Engineer: The target is a bacterial DUF2442 domain-containing protein: MVEVNKAKYLGDYVINLSFNNGRSGNVNLEESLFNDKRAAFAVLRDKSEFSKFKVEHSTLVWGDEFELAAEYLFFLAFKDDPELQDQFKAWGYVA

The starting design is an antibody Fv: VH: EVQLVQSGAEVKKPGASVKVSCKASGFPLITVLMHWVRQRPGQGLEWIGWIFDLGNFKMFDPKFQGKARITVDASISTAYLELSRLRSDDTAVYYCSRGRFDYWGQGTLVTVSS VL: AVVMTQTPLSLPVTLGQPASISCKSSQSLVDGDGKNRLNWFQQRPGQSPKRLIYLASNRASGVPDRFSGSGSGTDFTLKISRVEAEDLGVYYCWQSLEYPLTFGQGTKLEIK

Predicted starting complex, target first:
């Protein structure tokens, strides 16, 4: 399972994440927040609310019960890394 | 409060299909992993797979690929497990669970008998 | 896949006495952060499984301190310092290091 060990806010919708496998990367959540029309994301489009994330349950959490799966955050951090494309396929992150 | 409520027990014949539901309340289903785990009679736990709806990701234990389908209907906060070509050794209690297994559904008994 | 082996499969106990359950993995469960991705579930009779121990030794929320986990690499132990009636049921070790997630066979804790 993927776990987030540390998170550092970089401004806008960008967070630097350190993962349990020893890797770190930047996650830009802008597309996730703005391309999905569901009301759950509306509060997080405000940067002041977005910056209130915490690392809880080994992932990013906002408020009491809003969390993003660490597996998703890991994919977003490394999805465009050409060295990892075969690994993502082998891990089953893509069909 | 967080709850996972599963559909009722099912009795099926070999070769049929079954679709088990898991309704989530108290959290946004679309942003977490939803796991399916089975427990055959007198046996231990087997991980089937998970779905992550927001990213449209799915992962399965290889032994369930082509056998199991996992889907989400976000409009009713419900995850589904569908099993095809049922055999008698698919008789089990099927559980849904979220994220890091902090909350579980009550289980759904699926009985496959000829 | 990682094979998880529990011993014993059945553990008869007397209430108020200690209990110990062994779990062995077919490979090291140490991750890139130096932590062991070994976990324990408790399943009481007629109930769903419940988180008990994570990262080999951390108690989940609401778990009494009579439960303790230990070990590293491939060898792990769950201990109950004094068994109570509510502790009866089945205990599963499982690994979260890699997919597929895999479980031990379970250890049934029951009255002698």
């Amino acid at each position: 399972m993927v776990e987030v060990n540390k998170a550092k806010y970089l401004g806008d919708y960008v967070i630097n994440l350190s993962f349990n496998n020893g890797r770190s990367g930047n996650v830009n959540l802008e597309e996730s927040l703005f391309n999905d029309k569901r009301a759950a994301f509306a509060v997080l489009r405000d940067k002041s609310e977005f910056s209130k994330f915490k690392v809880e349950h080994s992932t990013l959490v906002w408020g009491d019960e809003f969390e993003l799966a660490a597996e998703y955050l890991f994919f977003l951090a490394f999805k465009d890394d050409p060295e990892l494309q075969d690994q993502f396929k082998a891990w089953g992150y893509v069909a | 409060e967080v709850q996972l409520v599963q559909s009722g027990a099912e009795v099926k014949k070999p070769g049929a299909s079954v679709k088990v539901s898991c309704k989530a309340s108290g959290f946004p289903l679309i942003t977490v992993l939803m796991h399916w785990v089975r427990q055959r009679p007198g046996q231990g736990l087997e991980w089937i797979g998970w779905i992550f709806d927001l990213g449209n990701f799915k992962m399965f234990d290889p032994k369930f690929q082509g056998k199991a389908r996992i889907t989400v209907d976000a409009s009713i906060s419900t995850a589904y497990l569908e099993l095809s070509r049922l055999r008698s050794d698919d008789t089990a209690v099927y559980y849904c669970s979220r994220g890091r297994f902090d909350y579980w559904g009550q289980g759904t008994l699926v009985t496959v008998s000829s | 896949a990682v094979v998880m082996t529990q011993t014993p499969l059945s553990l008869p106990v007397t209430l108020g006495q200690p209990a110990s359950i062994s779990c062995k993995s077919s490979q090291s469960l140490v991750d890139g952060d130096g932590k062991n991705r070994l976990n324990w579930f408790q399943q009481r009779p007629g109930q769903s499984p419940k988180r008990l121990i994570y990262l080999a030794s951390n108690r989940a929320s609401g778990v009494p301190d009579r439960f303790s986990g230990s070990g590293s690499g491939t060898d792990f132990t769950l201990k109950i310092s004094r068994v109570e009636a509510e502790d009866l049921g089945v205990y599963y070790c499982w690994q979260s290091l890699e997919y597929p997630l895999t479980f031990g066979q379970g250890t049934k804790l029951e009255i002698k």

How does it sit?

Analyst: The structures and outcomes here are all predictions, and no affinity is measured. Numbering runs sequentially along each chain. Heavy CDR-H1 and CDR-H2 cover a largely hydrophobic target surface including Phe41, Phe66, Ala69, Tyr72 and Phe75. The two CDR3 loops surround target Met1, with light Tyr99 also hydrogen-bonding to target Glu71. Light CDR-L1 makes polar contacts with target Glu3, Asn5 and Asn20.

Engineer: What does heavy V32I + G55D do?

Analyst: Predicted binding is essentially unchanged, so the starting design remains the parent. Heavy Ile32 rests against target Glu67 as valine does, and heavy Asp55, like glycine, only grazes target Tyr72. Neither finds a new partner.

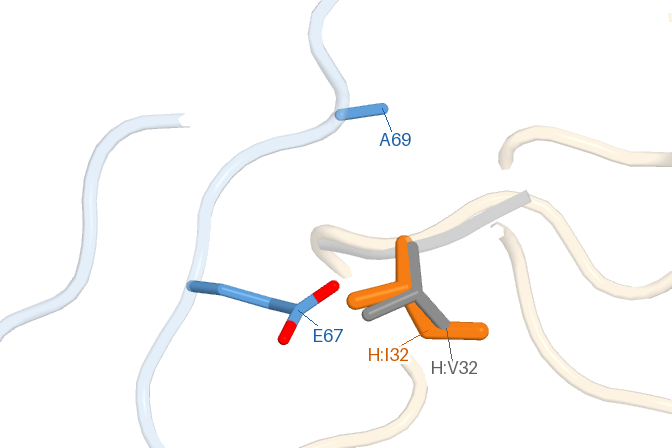
Heavy V32I beside target Glu67 and Ala69, with the old side chain gray, the new one orange and target residues blue. These views use one predicted model apiece and draw its polar contacts as dashes; the text follows the consensus of the predictions, so the two can differ.

Engineer: And heavy R98W with light D31P + G32Q + Y99F?

Analyst: That ranks far worse. Light Phe99 still touches target Met1 but lacks the hydroxyl that bonds to Glu71. Light positions 31 to 33 also lose their hydrogen bonds to target Asn20, perhaps because proline and the loss of glycine reshape the loop. Heavy position 98 stays off the target.

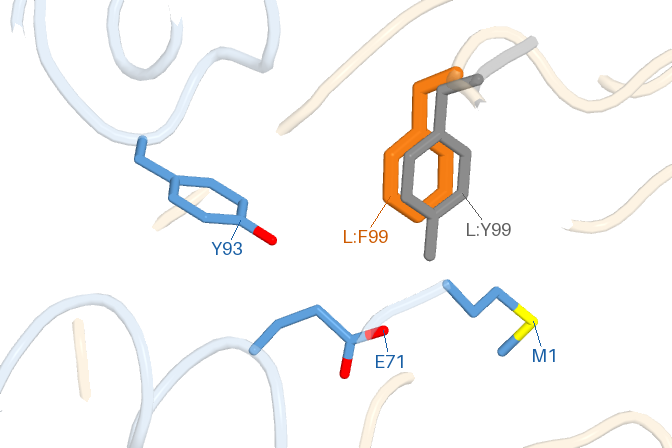
Light Y99F with target Met1, Glu71 and Tyr93.

Engineer: How about heavy L54Q with light D31G?

Analyst: Predicted binding is much weaker. Heavy Gln54 keeps target Phe41 and Tyr72 but loses Asp36, and puts a polar amide against aromatic rings. Light Gly31 has no side chain to bond with target Asn20. Either could be responsible.

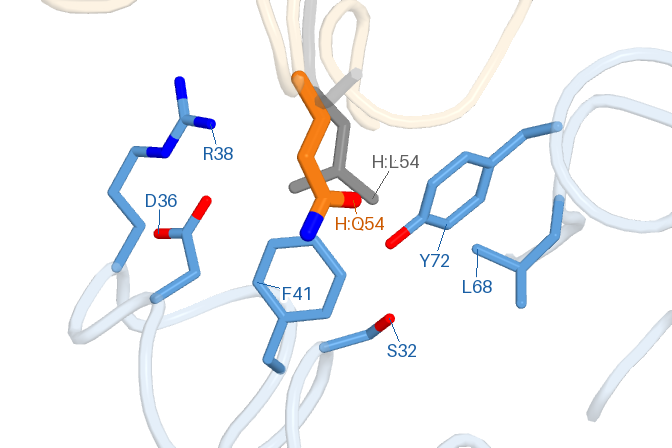
Heavy L54Q among target Asp36, Phe41 and Tyr72.

Engineer: What about light D33L + Y99D?

Analyst: It comes out far behind in the prediction. Light Leu33 keeps the backbone bond to target Asn20 but cannot hydrogen-bond to Asn5, and light Asp31 loses its bond to Asn20. Light Asp99 gives up both target Met1 and Glu71; an acid is probably a poor neighbor for that glutamate.

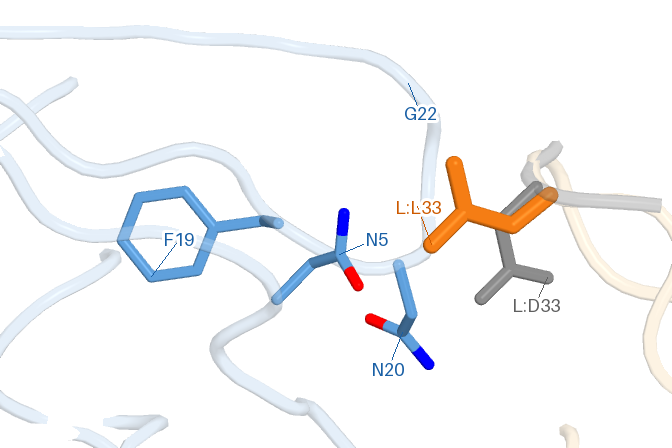
Light D33L near target Asn5 and Asn20.

Engineer: And heavy T31S + L33K?

Analyst: Predicted binding is about level with the parent's. Heavy Lys33 keeps target Ala69 and forms a salt bridge with Glu71. The smaller heavy Ser31 loses target Phe41 and Leu68, and its hydrogen bonds shift. Gains and losses may cancel, and the parent stays.

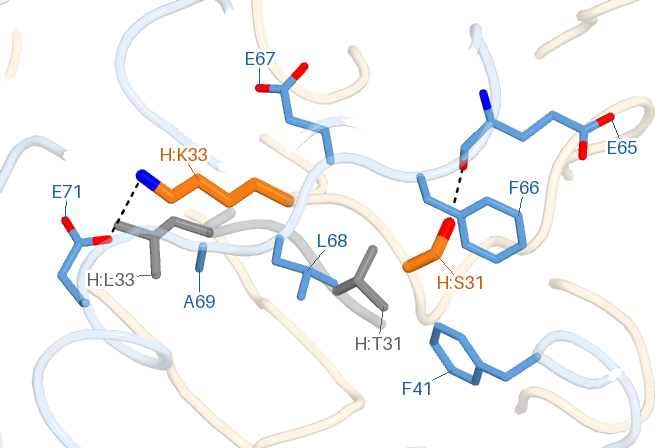
Heavy T31S + L33K with target Phe41, Phe66, Ala69 and Glu71.

Engineer: What happens with heavy I30W + L33F?

Analyst: The variant ranks lower. Heavy Trp30 keeps target Arg38 but trades Phe41 for Ala40, while heavy Phe33 touches the same target Ala69 and Glu71 as leucine. The added bulk apparently fits no better.

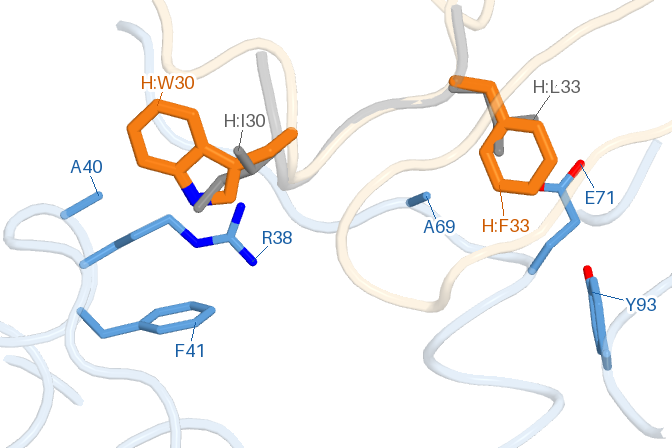
Heavy I30W + L33F with target Arg38, Ala40, Phe41, Ala69 and Glu71.

Engineer: Take heavy L33N + D53F + F57E with light D33G.

Analyst: Predicted binding is greatly reduced, and the model cannot place the antibody reliably, so the new contacts are unknown. In the parent, heavy Leu33 and Phe57 cover target Ala69 and Phe75, heavy Asp53 pairs with target Arg38, and light Asp33 bonds to target Asn5. The variant changes the chemistry at all these sites together.

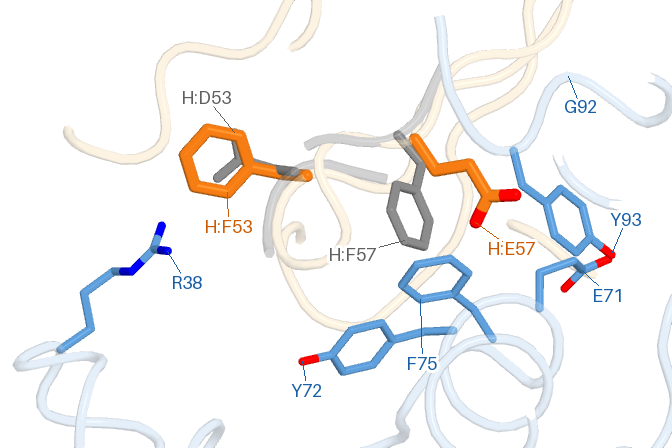
Heavy D53F + F57E laid onto the parent's pose, near target Arg38 and Phe75.

Engineer: And heavy F57W with light D31A + D33S + Y99N?

Analyst: This ranks far lower, also without a trustworthy placement. It enlarges the ring beside target Phe75 and replaces the light side chains that bond to target Asn20, Asn5 and Glu71. Losing several anchors at once is a plausible cause.

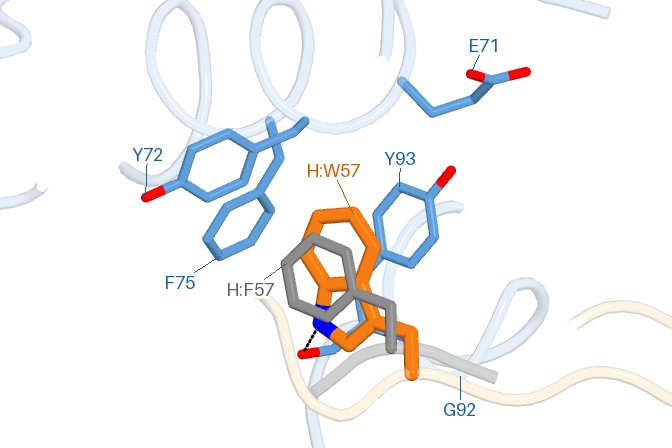
Heavy F57W near target Tyr72, Phe75 and Tyr93.

Engineer: What does heavy V32K with light D33I give?

Analyst: Predicted binding is improved, and this becomes the parent. Heavy Lys32 adds a salt bridge to target Glu67, which valine only touches. Light Ile33 loses the bond to target Asn5 but keeps its packing and backbone bond with Asn20. The charge pair is the likelier gain, since isoleucine at heavy 32 shows no benefit, but neither substitution is isolated.

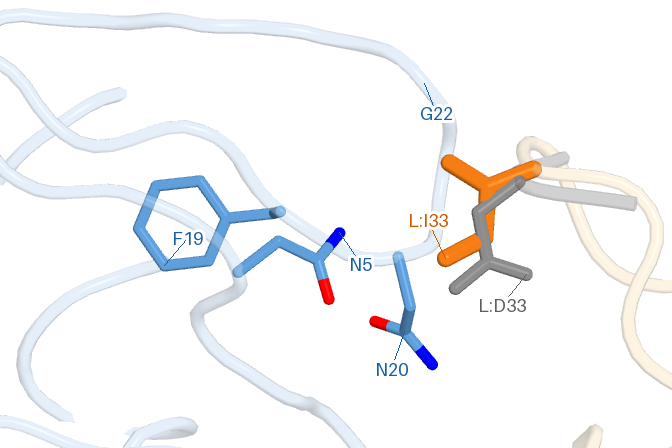
Light D33I near target Asn5 and Asn20.

Engineer: From there, heavy T31I + D53H?

Analyst: It falls behind in the prediction. Heavy Ile31 gains target Phe41 but loses threonine's hydrogen bond, which in this parent goes to the Glu65 backbone. Heavy His53 gives up the salt bridge to target Arg38, and neighboring heavy Leu54 loses target Asp36 and Tyr72. That loosening of CDR-H2 may be the cost.

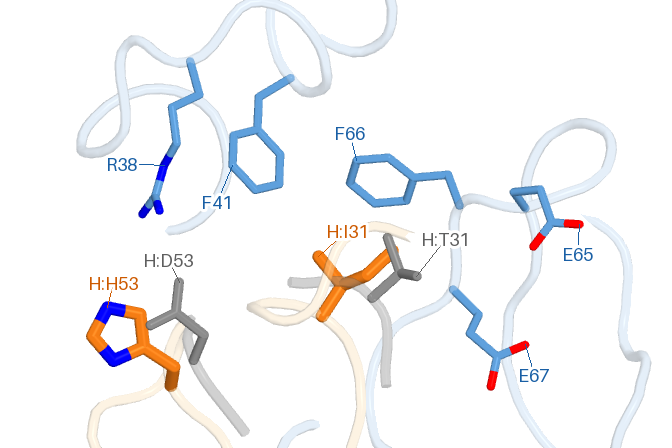
Heavy T31I + D53H with target Arg38, Phe41 and Glu65.

Engineer: How about heavy P28L + F52L + F57L with light R37Q?

Analyst: This ranks higher and takes over as parent. Heavy Leu28 meets target Phe66 instead of Glu65. Heavy Leu52 keeps target Ala69 and Tyr72, and heavy Leu57 keeps Phe75 and Tyr93, each shedding a contact. Light Gln37 holds target Glu3 by a hydrogen bond instead of a salt bridge. Heavy Thr31 regains backbone bonds with target Glu67 and Ala69, so the leucines may let the loops settle better.

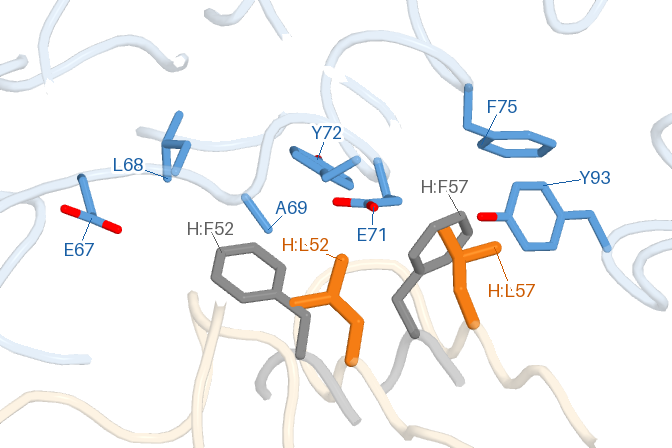
Heavy F52L + F57L with target Ala69, Tyr72, Phe75 and Tyr93.

Engineer: And heavy L29I + T31L + N56R with light K35R?

Analyst: Predicted binding is stronger, making this the new parent. Heavy Leu31 lies against target Phe41 and Phe66, losing threonine's bond to Glu67 but keeping the backbone bond to Ala69. Light Arg35 forms a salt bridge with target Glu3, where lysine makes no lasting contact. Both could help. Heavy positions 29 and 56 stay clear of the target.

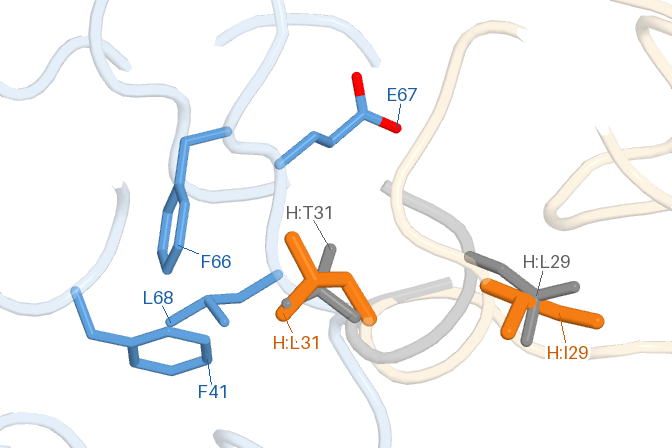
Heavy L29I + T31L near target Phe41 and Phe66.

Engineer: What about heavy I30Y + L33Q?

Analyst: That ranks worse. Heavy Tyr30 adds target Arg38 to its Phe41 contact, but heavy Leu28, which touches Arg38 in this parent, loses it. Heavy Gln33 only brushes target Ala69 and Glu71, so leucine's lost packing may matter.

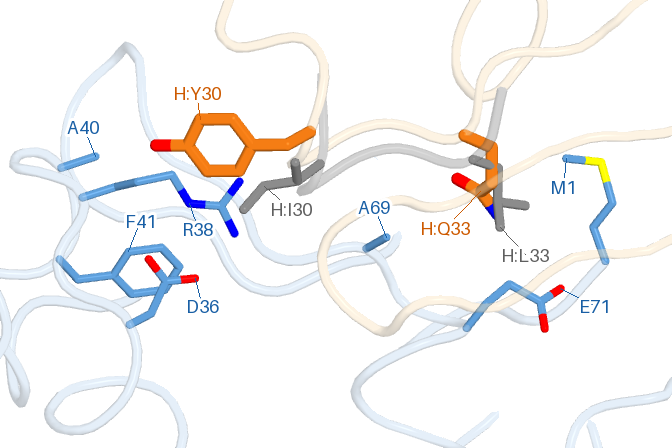
Heavy I30Y + L33Q with target Arg38, Phe41, Ala69 and Glu71.

Engineer: And heavy L31F with light D31V + W94N + Y99I?

Analyst: Predicted binding is sharply reduced. Light Asn94 and Ile99 both leave target Met1, and the light 99 bond to Glu71 disappears. Heavy Phe31 adds target Leu68 but loses the Ala69 backbone bond. Light Val31 touches target Asn20 and Asn21 and removes an acid that now sits near Glu3. Stripping the rings from Met1 probably outweighs that relief.

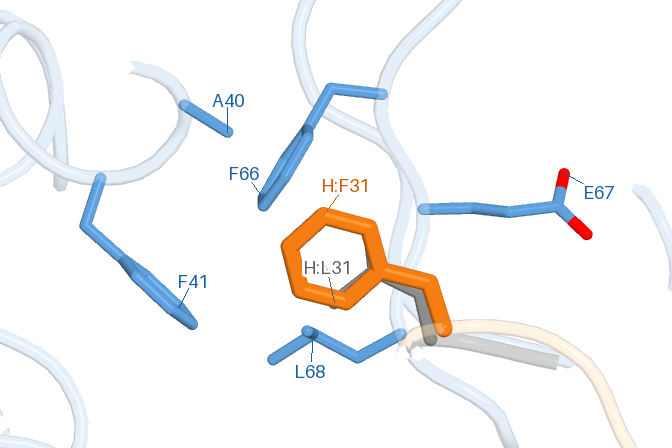
Heavy L31F with target Phe41, Phe66 and Leu68.

Engineer: What does heavy W50F with light S96V do?

Analyst: It ranks much lower. Heavy Phe50 loses tryptophan's contact with target Trp91, and heavy Leu52 and Leu57 lose Glu71 and Phe75, respectively. Light Val96 keeps serine's packing and backbone bond with target Met1. The smaller ring is the more visible suspect, though the contacts hardly explain so large a drop.

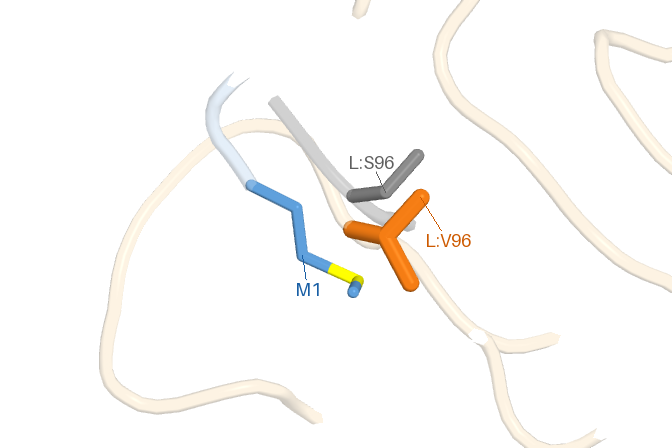
Light S96V beside target Met1.

Engineer: And heavy G26L + L28Q + L57F with light W94Q?

Analyst: Predicted binding is weaker. Heavy Leu26 loses glycine's slight touch on target Glu65. Heavy Gln28 trades packing against target Arg38 and Phe41 for a bond to the Ala40 backbone, while heavy Phe57 adds Tyr93. Light Gln94 leaves target Met1, and light Tyr99 loses its Glu71 bond, again suggesting that this site needs its rings.

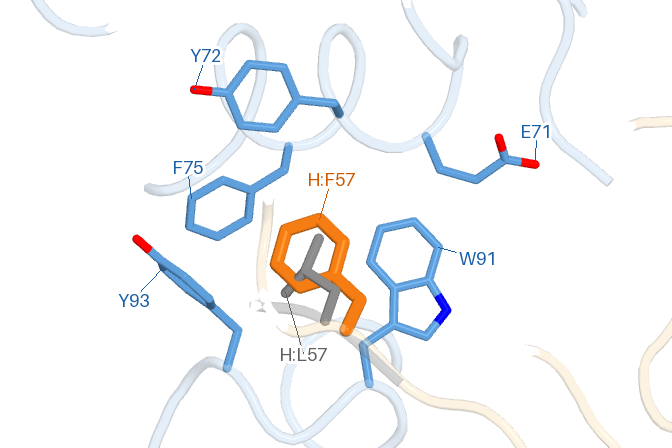
Heavy L57F with target Phe75, Trp91 and Tyr93.

Engineer: Which design is best overall?

Analyst: The current parent, with heavy P28L + L29I + T31L + V32K + F52L + N56R + F57L and light D33I + K35R + R37Q. It ranks far better than the start and has a confidently predicted interface: VH: EVQLVQSGAEVKKPGASVKVSCKASGFLIILKLMHWVRQRPGQGLEWIGWILDLGRLKMFDPKFQGKARITVDASISTAYLELSRLRSDDTAVYYCSRGRFDYWGQGTLVTVSS VL: AVVMTQTPLSLPVTLGQPASISCKSSQSLVDGIGRNQLNWFQQRPGQSPKRLIYLASNRASGVPDRFSGSGSGTDFTLKISRVEAEDLGVYYCWQSLEYPLTFGQGTKLEIK

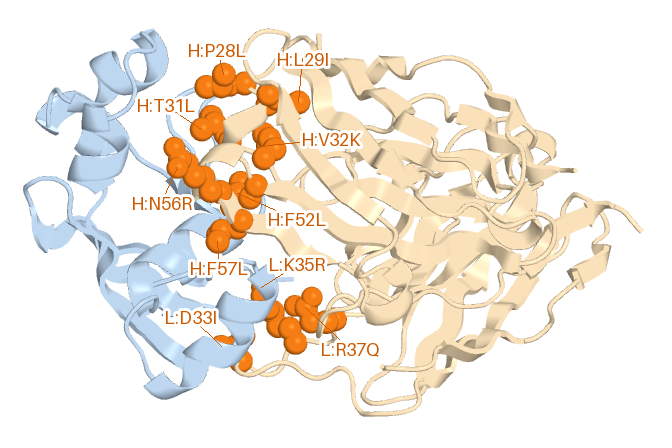
The final complex, target pale blue and binder pale orange, with side chains that differ from the start as orange spheres.

Engineer: So what does this target want from a binder?

Analyst: The predictions favor aliphatic side chains over its hydrophobic surface: heavy Leu28, Ile30 and Leu31 around target Phe41, heavy Leu33, Leu52 and Leu54 along Ala69 and Tyr72, and heavy Leu57 at Phe75, with heavy Trp50 reaching target Trp91. They favor positive partners for its acids, heavy Lys32 for Glu67 and light Arg35 for Glu3. Target Met1 is best enclosed by heavy Phe101 and light Trp94 and Tyr99, whose hydroxyl also bonds to Glu71. Light Gly32 holds target Asn20 through the backbone.

Avoid replacing light Trp94 or Tyr99, shrinking heavy Trp50, and putting aromatics at heavy 30 or glutamine in place of the contacting leucines. Variants replacing light Asp31 or heavy Asp53 also rank lower, though neither keeps its original bond in the final model. Every variant combines substitutions, so each single-position preference is an inference.